Researcher: The target is a DUF3168 domain-containing protein from Microbacteriaceae, possibly a single domain of it, and the design is a 68-residue minibinder.

Target sequence: MSTIELLIPADVEVASLDHVSLHLPDHGFPNVTKAKGTLGTKLPKKNPKPPEFGRLFSTGGPPRDLVTDSPTLVVEGYAEQEQRARDLCALMVAIIEAAGRSGMLGTEIVYRARATSLPGNLPHPQVPSHFRFTAMISVDLRRKTA

Starting binder: QFDPDYVRRNAPGGMSYEELADQFRRLRAAMAQRYASGGDDDDEESAEEFRAQMEQMDQILAALRRLQ

Predicted starting complex, target first:
Amino acid sequence: MSTIELLIPADVEVASLDHVSLHLPDHGFPNVTKAKGTLGTKLPKKNPKPPEFGRLFSTGGPPRDLVTDSPTLVVEGYAEQEQRARDLCALMVAIIEAAGRSGMLGTEIVYRARATSLPGNLPHPQVPSHFRFTAMISVDLRRKTA
Amino acid sequence: QFDPDYVRRNAPGGMSYEELADQFRRLRAAMAQRYASGGDDDDEESAEEFRAQMEQMDQILAALRRLQ
Repeated sequence: MSTIELLIPADVEVASLDHVSLHLPDHGFPNVTKAKGTLGTKLPKKNPKPPEFGRLFSTGGPPRDLVTDSPTLVVEGYAEQEQRARDLCALMVAIIEAAGRSGMLGTEIVYRARATSLPGNLPHPQVPSHFRFTAMISVDLRRKTA
Repeated sequence: QFDPDYVRRNAPGGMSYEELADQFRRLRAAMAQRYASGGDDDDEESAEEFRAQMEQMDQILAALRRLQ
């Protein structure tokens, strides 16, 4: 009997958070990491909110082919100063796009990562102490064996 | 509340009101998909955050439509 190989979508959220958390400290945001609770898929629970933090989450997306999915990520940078929020969002986008060029997002194989919108200033209605910039990224991610 | 200067801050020199509205429509759809999937609706704080953001984006899109 041949072994059936199961291919499941890689977790683009985990891959992206791990990758961004690894690289942000090298680019002027040493306090925006998973370990510090300042980078995740939900807003920090702590009040007051940290001075700078990021959020990203997947909105799903179609498969591209039998071994590849094309999820979309929403990326958010928050800071108490507008320029810092803009820079944080732009760096998160740049880090993920660079993973698309290098071929690895965290431990997952990525074929392409491309921003599909520019970082835009959109205040979060429930976080009035912070500026928020948002962007969207399309990511082509290889499925993994179960 | 809508900020009349919001459009200027978020529309670089070459971007039209329609292009800006397209970006907000795409973002709104992305957020709606996230929250409709049920992944974020496992607590009341997340549900309230979602509704507040959707209302904000609807207000922005309505304002942009009136400017066109």

Where do they meet?

Modeller: Binder helix 2 lies across target strands carrying F57, T59 and M136, while helices 1 and 3 meet the target loop from N121 to Q126. Charged target residues, including E13, K42 and R55, also take part. All structures and binding changes here are computed predictions, with no measurement to confirm them.

Researcher: What happens with Q53F and Q56F together, in helix 3?

Modeller: Predicted binding is greatly reduced. Binder Q53 hydrogen-bonds to target R132, and Q56 to the backbone of target P123. Phenylalanine side chains can make neither bond, which may explain why the variant has no reliable placement, though the two effects cannot be separated.

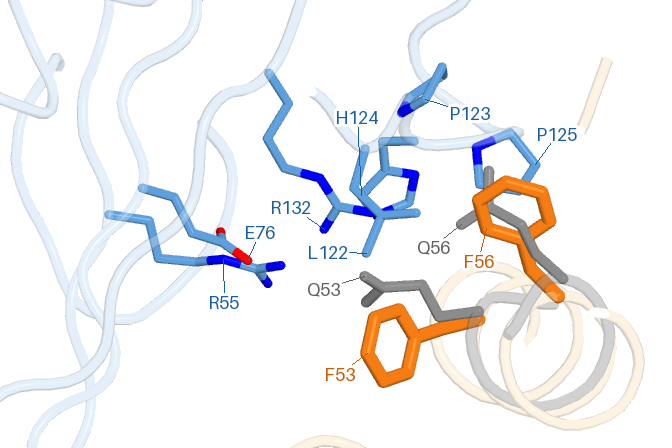
Q53F and Q56F are shown with old side chains gray, new ones orange, and target residues, including P123, H124, P125 and R132, blue. Dashes in these pictures mark polar contacts in a single prediction; only those that persist from model to model count as bonds in the text.

Researcher: And Y6W, in helix 1?

Modeller: It is expected to help, and joins the parent sequence. Tyrosine touches target N121 and L122 and hydrogen-bonds to the N121 backbone; tryptophan keeps only the packing against N121. Elsewhere, binder F24 gains contact with target P119, while binder R26 loses its bond to the target T116 backbone. These contacts do not clearly explain the gain.

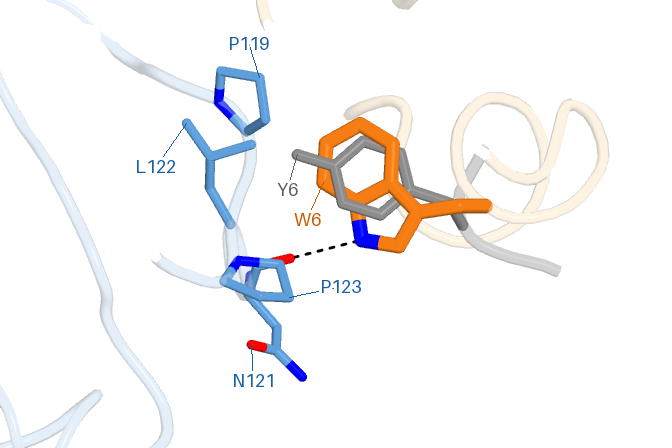
Y6W is shown beside target P119, N121, L122 and P123.

Researcher: What does Q56K do?

Modeller: It sharply reduces predicted binding, leaving no dependable pose. The glutamine rests against target L122 and bonds to the P123 backbone. A longer, positively charged lysine may fit that stretch of loop poorly.

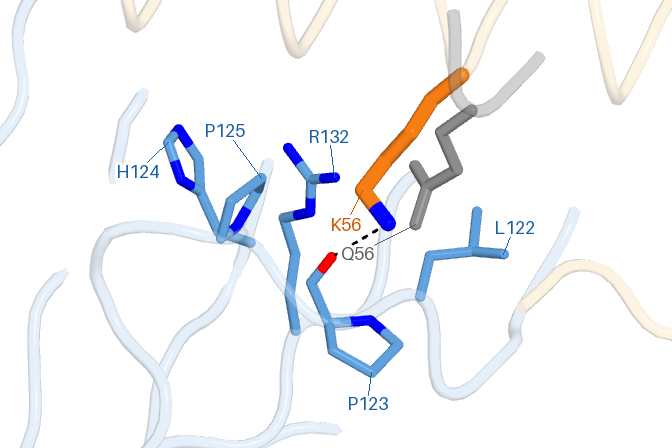
Q56K is shown with target L122, P123, P125 and R132.

Researcher: How about Q53N?

Modeller: That is expected to hurt badly. Binder Q53 hydrogen-bonds to target H124 and R132 and lies against H124 and P125. Asparagine keeps the amide but is one carbon shorter, and the variant cannot be placed with confidence, suggesting that reach matters.

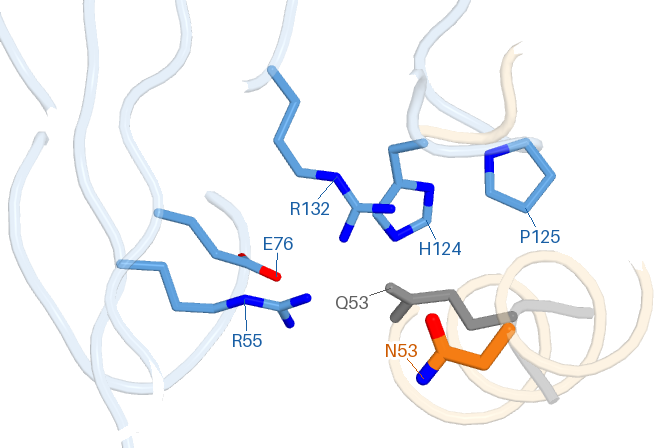
Q53N is laid onto the earlier pose near target H124, P125 and R132.

Researcher: Suppose L27Q in helix 2 comes with E48K in helix 3.

Modeller: Predicted binding is much reduced, and the docking becomes uncertain. Binder L27 makes hydrophobic contact with target M136, whereas E48 only grazes target Q126. Making the leucine polar is a plausible cause, but the charge reversal could also contribute.

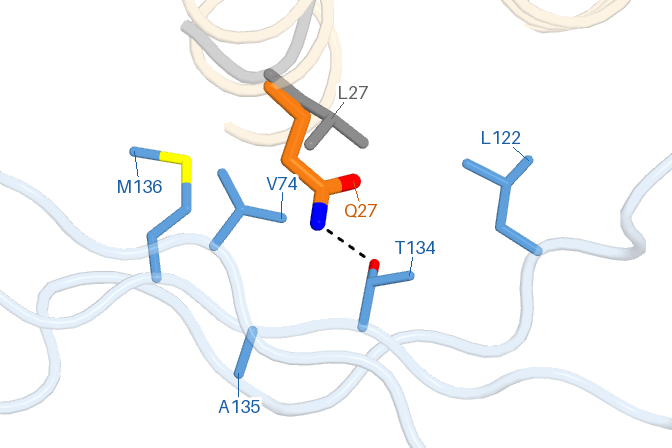
L27Q is shown among target V74, L122 and M136.

Researcher: What about Q33R in helix 2 with A52L in helix 3?

Modeller: The pair is expected to hurt. Binder Q33 sits against target T59, which the arginine hardly reaches. At binder position 52, leucine touches target P125 and Q126 just as alanine does. The diminished T59 contact might matter, but this variant isolates neither mutation.

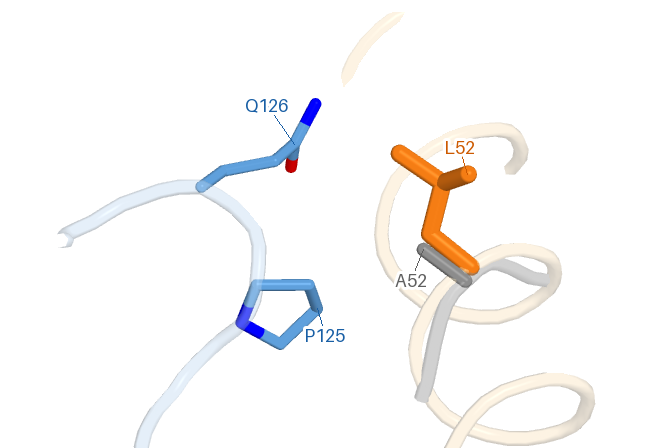
A52L is shown next to target P125 and Q126.

Researcher: How does F24Y, in helix 2, fare?

Modeller: Predicted binding is greatly reduced, with no convincing bound arrangement. Binder F24 lies against target P119 and L122, both nonpolar. With the surrounding binder residues as they are, the added hydroxyl may lack room or a partner.

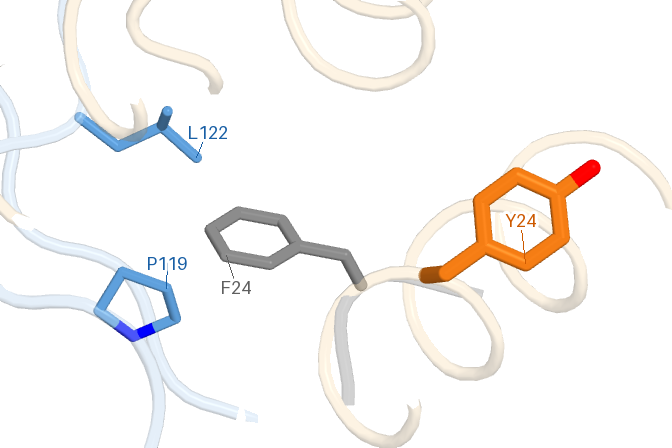
F24Y is overlaid on the earlier pose beside target P119 and L122.

Researcher: And Q33R by itself?

Modeller: Predicted binding is reduced. Here the arginine does pack against target T59, hydrogen-bonding to its side chain and backbone, and binder E49 gains a backbone hydrogen bond with target Q126. However, the salt bridge from binder D43 to target K42 disappears, perhaps outweighing those gains. Q33R could therefore account for the decline when paired with A52L.

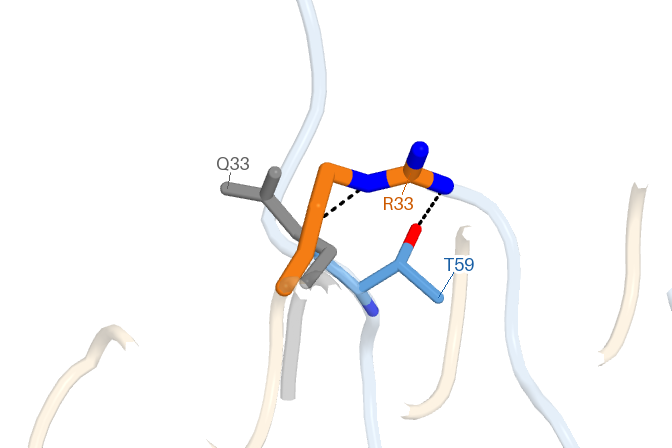
Q33R is shown with target T59.

Researcher: What is the prediction for F24D?

Modeller: It is expected to hurt severely, and no trustworthy pose emerges. Aspartate removes the ring that covers target P119 and L122, and a charge is probably costly to bury there. The parent sequence still carries only Y6W.

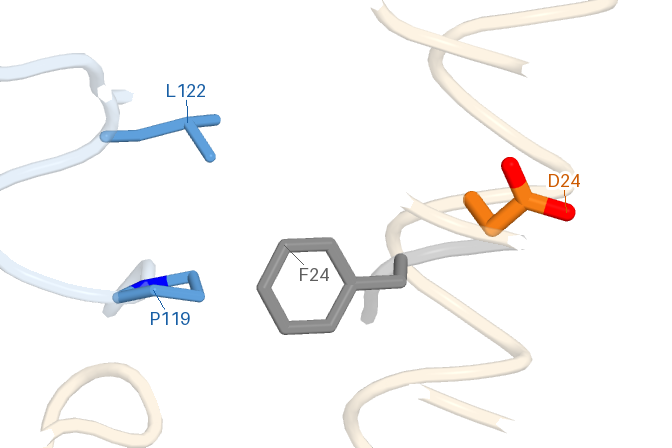
F24D is placed on the earlier pose near target P119 and L122.

Researcher: What if F24Y is combined with M57I, in helix 3?

Modeller: Predicted binding is improved, and both mutations enter the parent sequence. The binder shifts, with Y24 touching target L122 and hydrogen-bonding to the P123 backbone. Binder M57 also touched L122, but I57 has no lasting target contact. Binder W6 moves from target N121 to P125, binder P12 meets target N121 and P123, and binder L27 leaves target M136. Since F24Y alone is expected to hurt, the shorter, branched isoleucine may permit a pose that satisfies the hydroxyl. Its effect without the tyrosine is unknown.

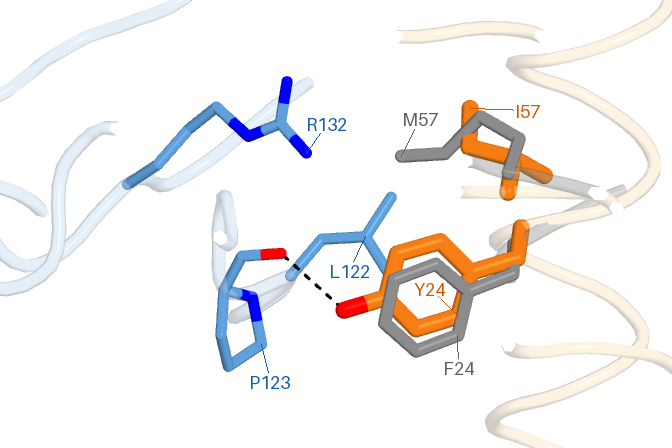
F24Y and M57I are shown near target L122, P123 and R132, with the old binder laid onto the new pose.

Researcher: What comes of M31E, in helix 2, with Q56M?

Modeller: This variant has reduced predicted binding. Binder M31 rests on target F57; glutamate instead pairs with target R55 and bonds to H124, but sits near the negative E76. Binder M56 keeps the glutamine's contact with target Q126 and adds P125. The pose moves, breaking the salt bridges from binder R34 to target E13 and binder E49 to target R55. The new contacts may not repay those losses.

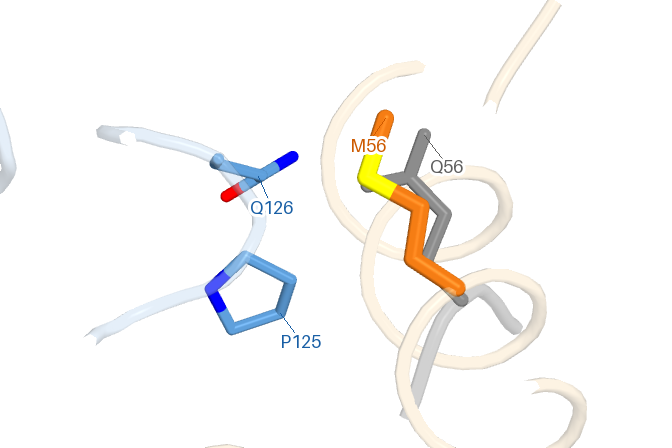
Q56M is shown beside target P125 and Q126, with the old binder superimposed on the new pose.

Researcher: Consider R34P in helix 2, with D43T in the following loop.

Modeller: Together they are expected to hurt greatly, and the binder's position becomes unclear. Binder R34 forms a salt bridge with target E13 and leans on F57, while binder D43 pairs with target K45. Both charges vanish, and proline may also distort the helix.

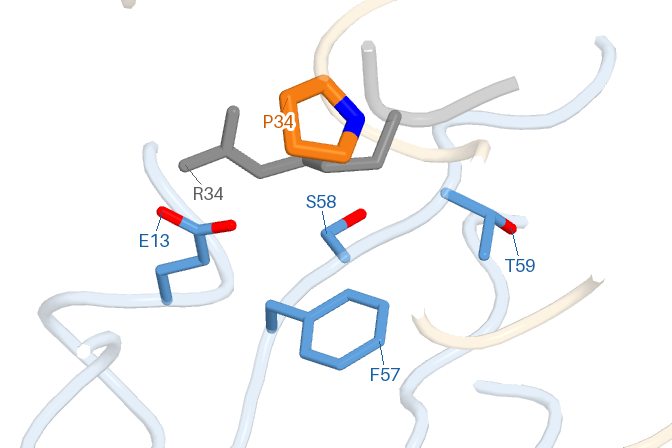
R34P is laid onto the earlier pose by target E13, F57, S58 and T59.

Researcher: And E45Y with Q56F, both in helix 3?

Modeller: Predicted binding is strongly reduced. Binder E45 only brushes target K45, whereas tyrosine packs against target L43. Binder position 56 trades target Q126 for L122 and P123. The binder shifts, separating its P12 from target N121 and P123 and its W6 from target P125. The rings seem to find contacts at the expense of the existing fit.

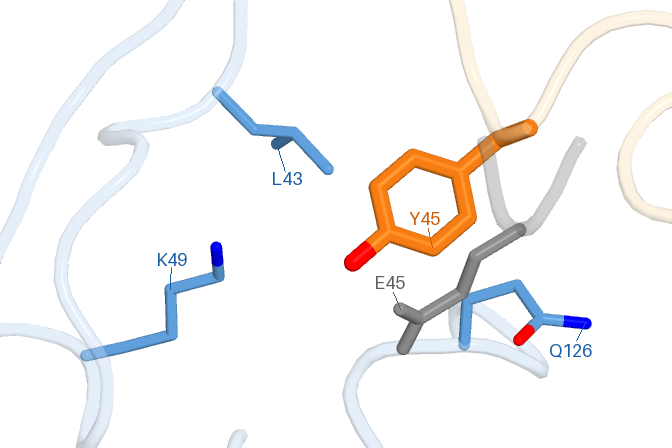
E45Y is shown with target L43, K49 and Q126, the old binder overlaid on the new pose.

Researcher: What does W6M do?

Modeller: It is expected to hurt a great deal. Tryptophan lies against target P123 and P125, while methionine touches N121 and P123 in a shifted pose, and binder P12 again loses its loop contacts. A flexible chain may be a poor substitute for a broad ring against prolines.

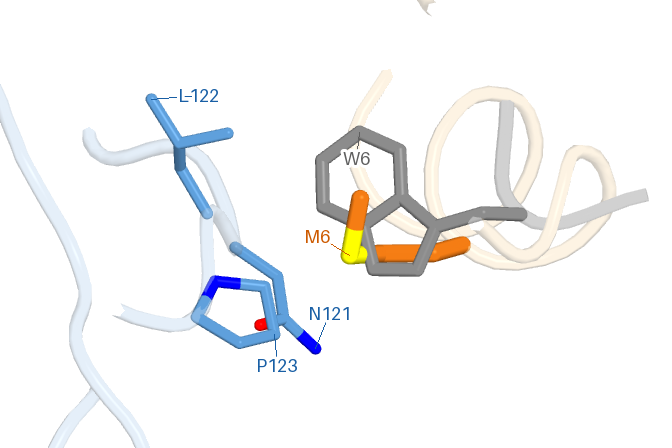
W6M is shown near target N121, L122 and P123, with the old binder set onto the new pose.

Researcher: How about G39A, in the loop before helix 3, with A52L?

Modeller: Predicted binding is greatly improved, and the parent sequence takes both. Binder L52 packs against target Q126, which alanine scarcely reaches. Binder E49 gains a backbone hydrogen bond with Q126 and binder Q53 gains contact with target P125, although W6 leaves the target prolines and Q33 leaves target T59. Neither residue at binder position 39 touches the target steadily, but alanine might stiffen the loop. Either mutation, or both, could be responsible.

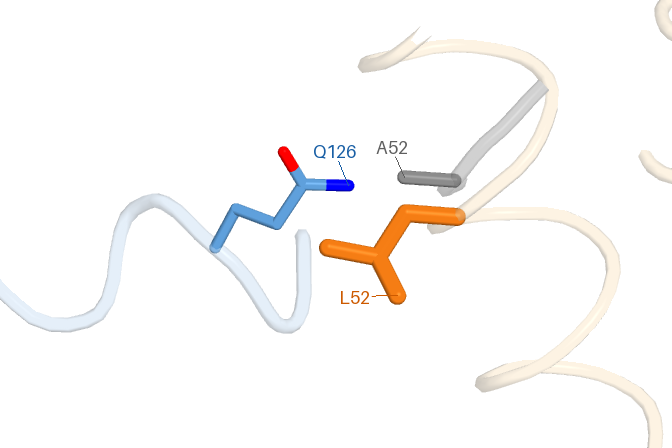
A52L is shown beside target Q126.

Researcher: And R34N?

Modeller: That greatly reduces predicted binding. Asparagine retains arginine's contact with target F57 and its bond to the S58 backbone, but cannot form the salt bridge with E13. Binder D43 also loses its bridge to target K45. This suggests that position 34 needs arginine's charge and length.

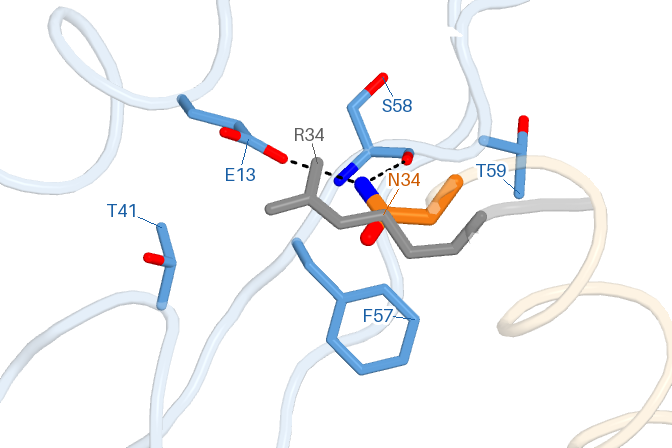
R34N is shown with target E13, F57, S58 and T59.

Researcher: Which design comes out best overall?

Modeller: The one carrying Y6W, F24Y, G39A, A52L and M57I. Its predicted binding is greatly improved over the start, and its interface is modelled with confidence.

Final binder: QFDPDWVRRNAPGGMSYEELADQYRRLRAAMAQRYASGADDDDEESAEEFRLQMEQIDQILAALRRLQ

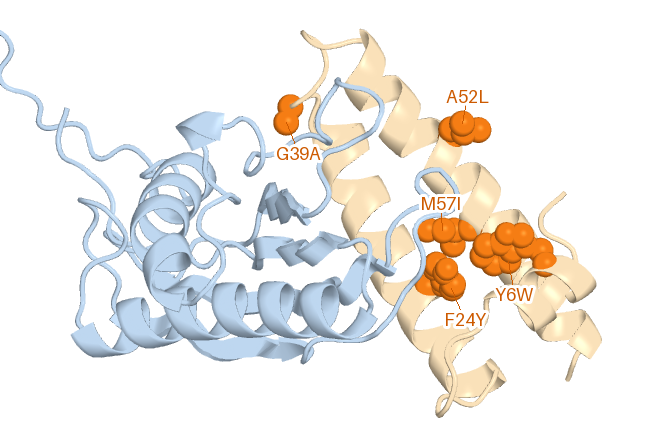
The whole final complex is shown with the target pale blue, the binder pale orange, and side chains that differ from the start as orange spheres.

Researcher: What does this target want from a binder?

Modeller: The predictions favor complementary charges: binder R34 facing target E13, D43 facing target K42 and K45, and E49 facing target R55. Of these, only R34 is mutated on its own. They also favor glutamine at binder positions 53 and 56, the first reaching target H124 and R132, the second P125 and Q126.

Around target L122, they favor leucine at binder position 27 and an aromatic ring at 24, with tyrosine preferred only alongside I57. L52, against target Q126, is favored together with A39. Tryptophan is the preferred residue of those tried at binder position 6, although it has no steady contact in the final complex.

The changes to avoid, by these predictions, are shortening R34 or Q53, putting aspartate at 24, lysine at 56 or arginine at 33, and replacing helix 3's polar contacts with aromatic rings. New contacts are not expected to help automatically, especially when established salt bridges are lost in exchange.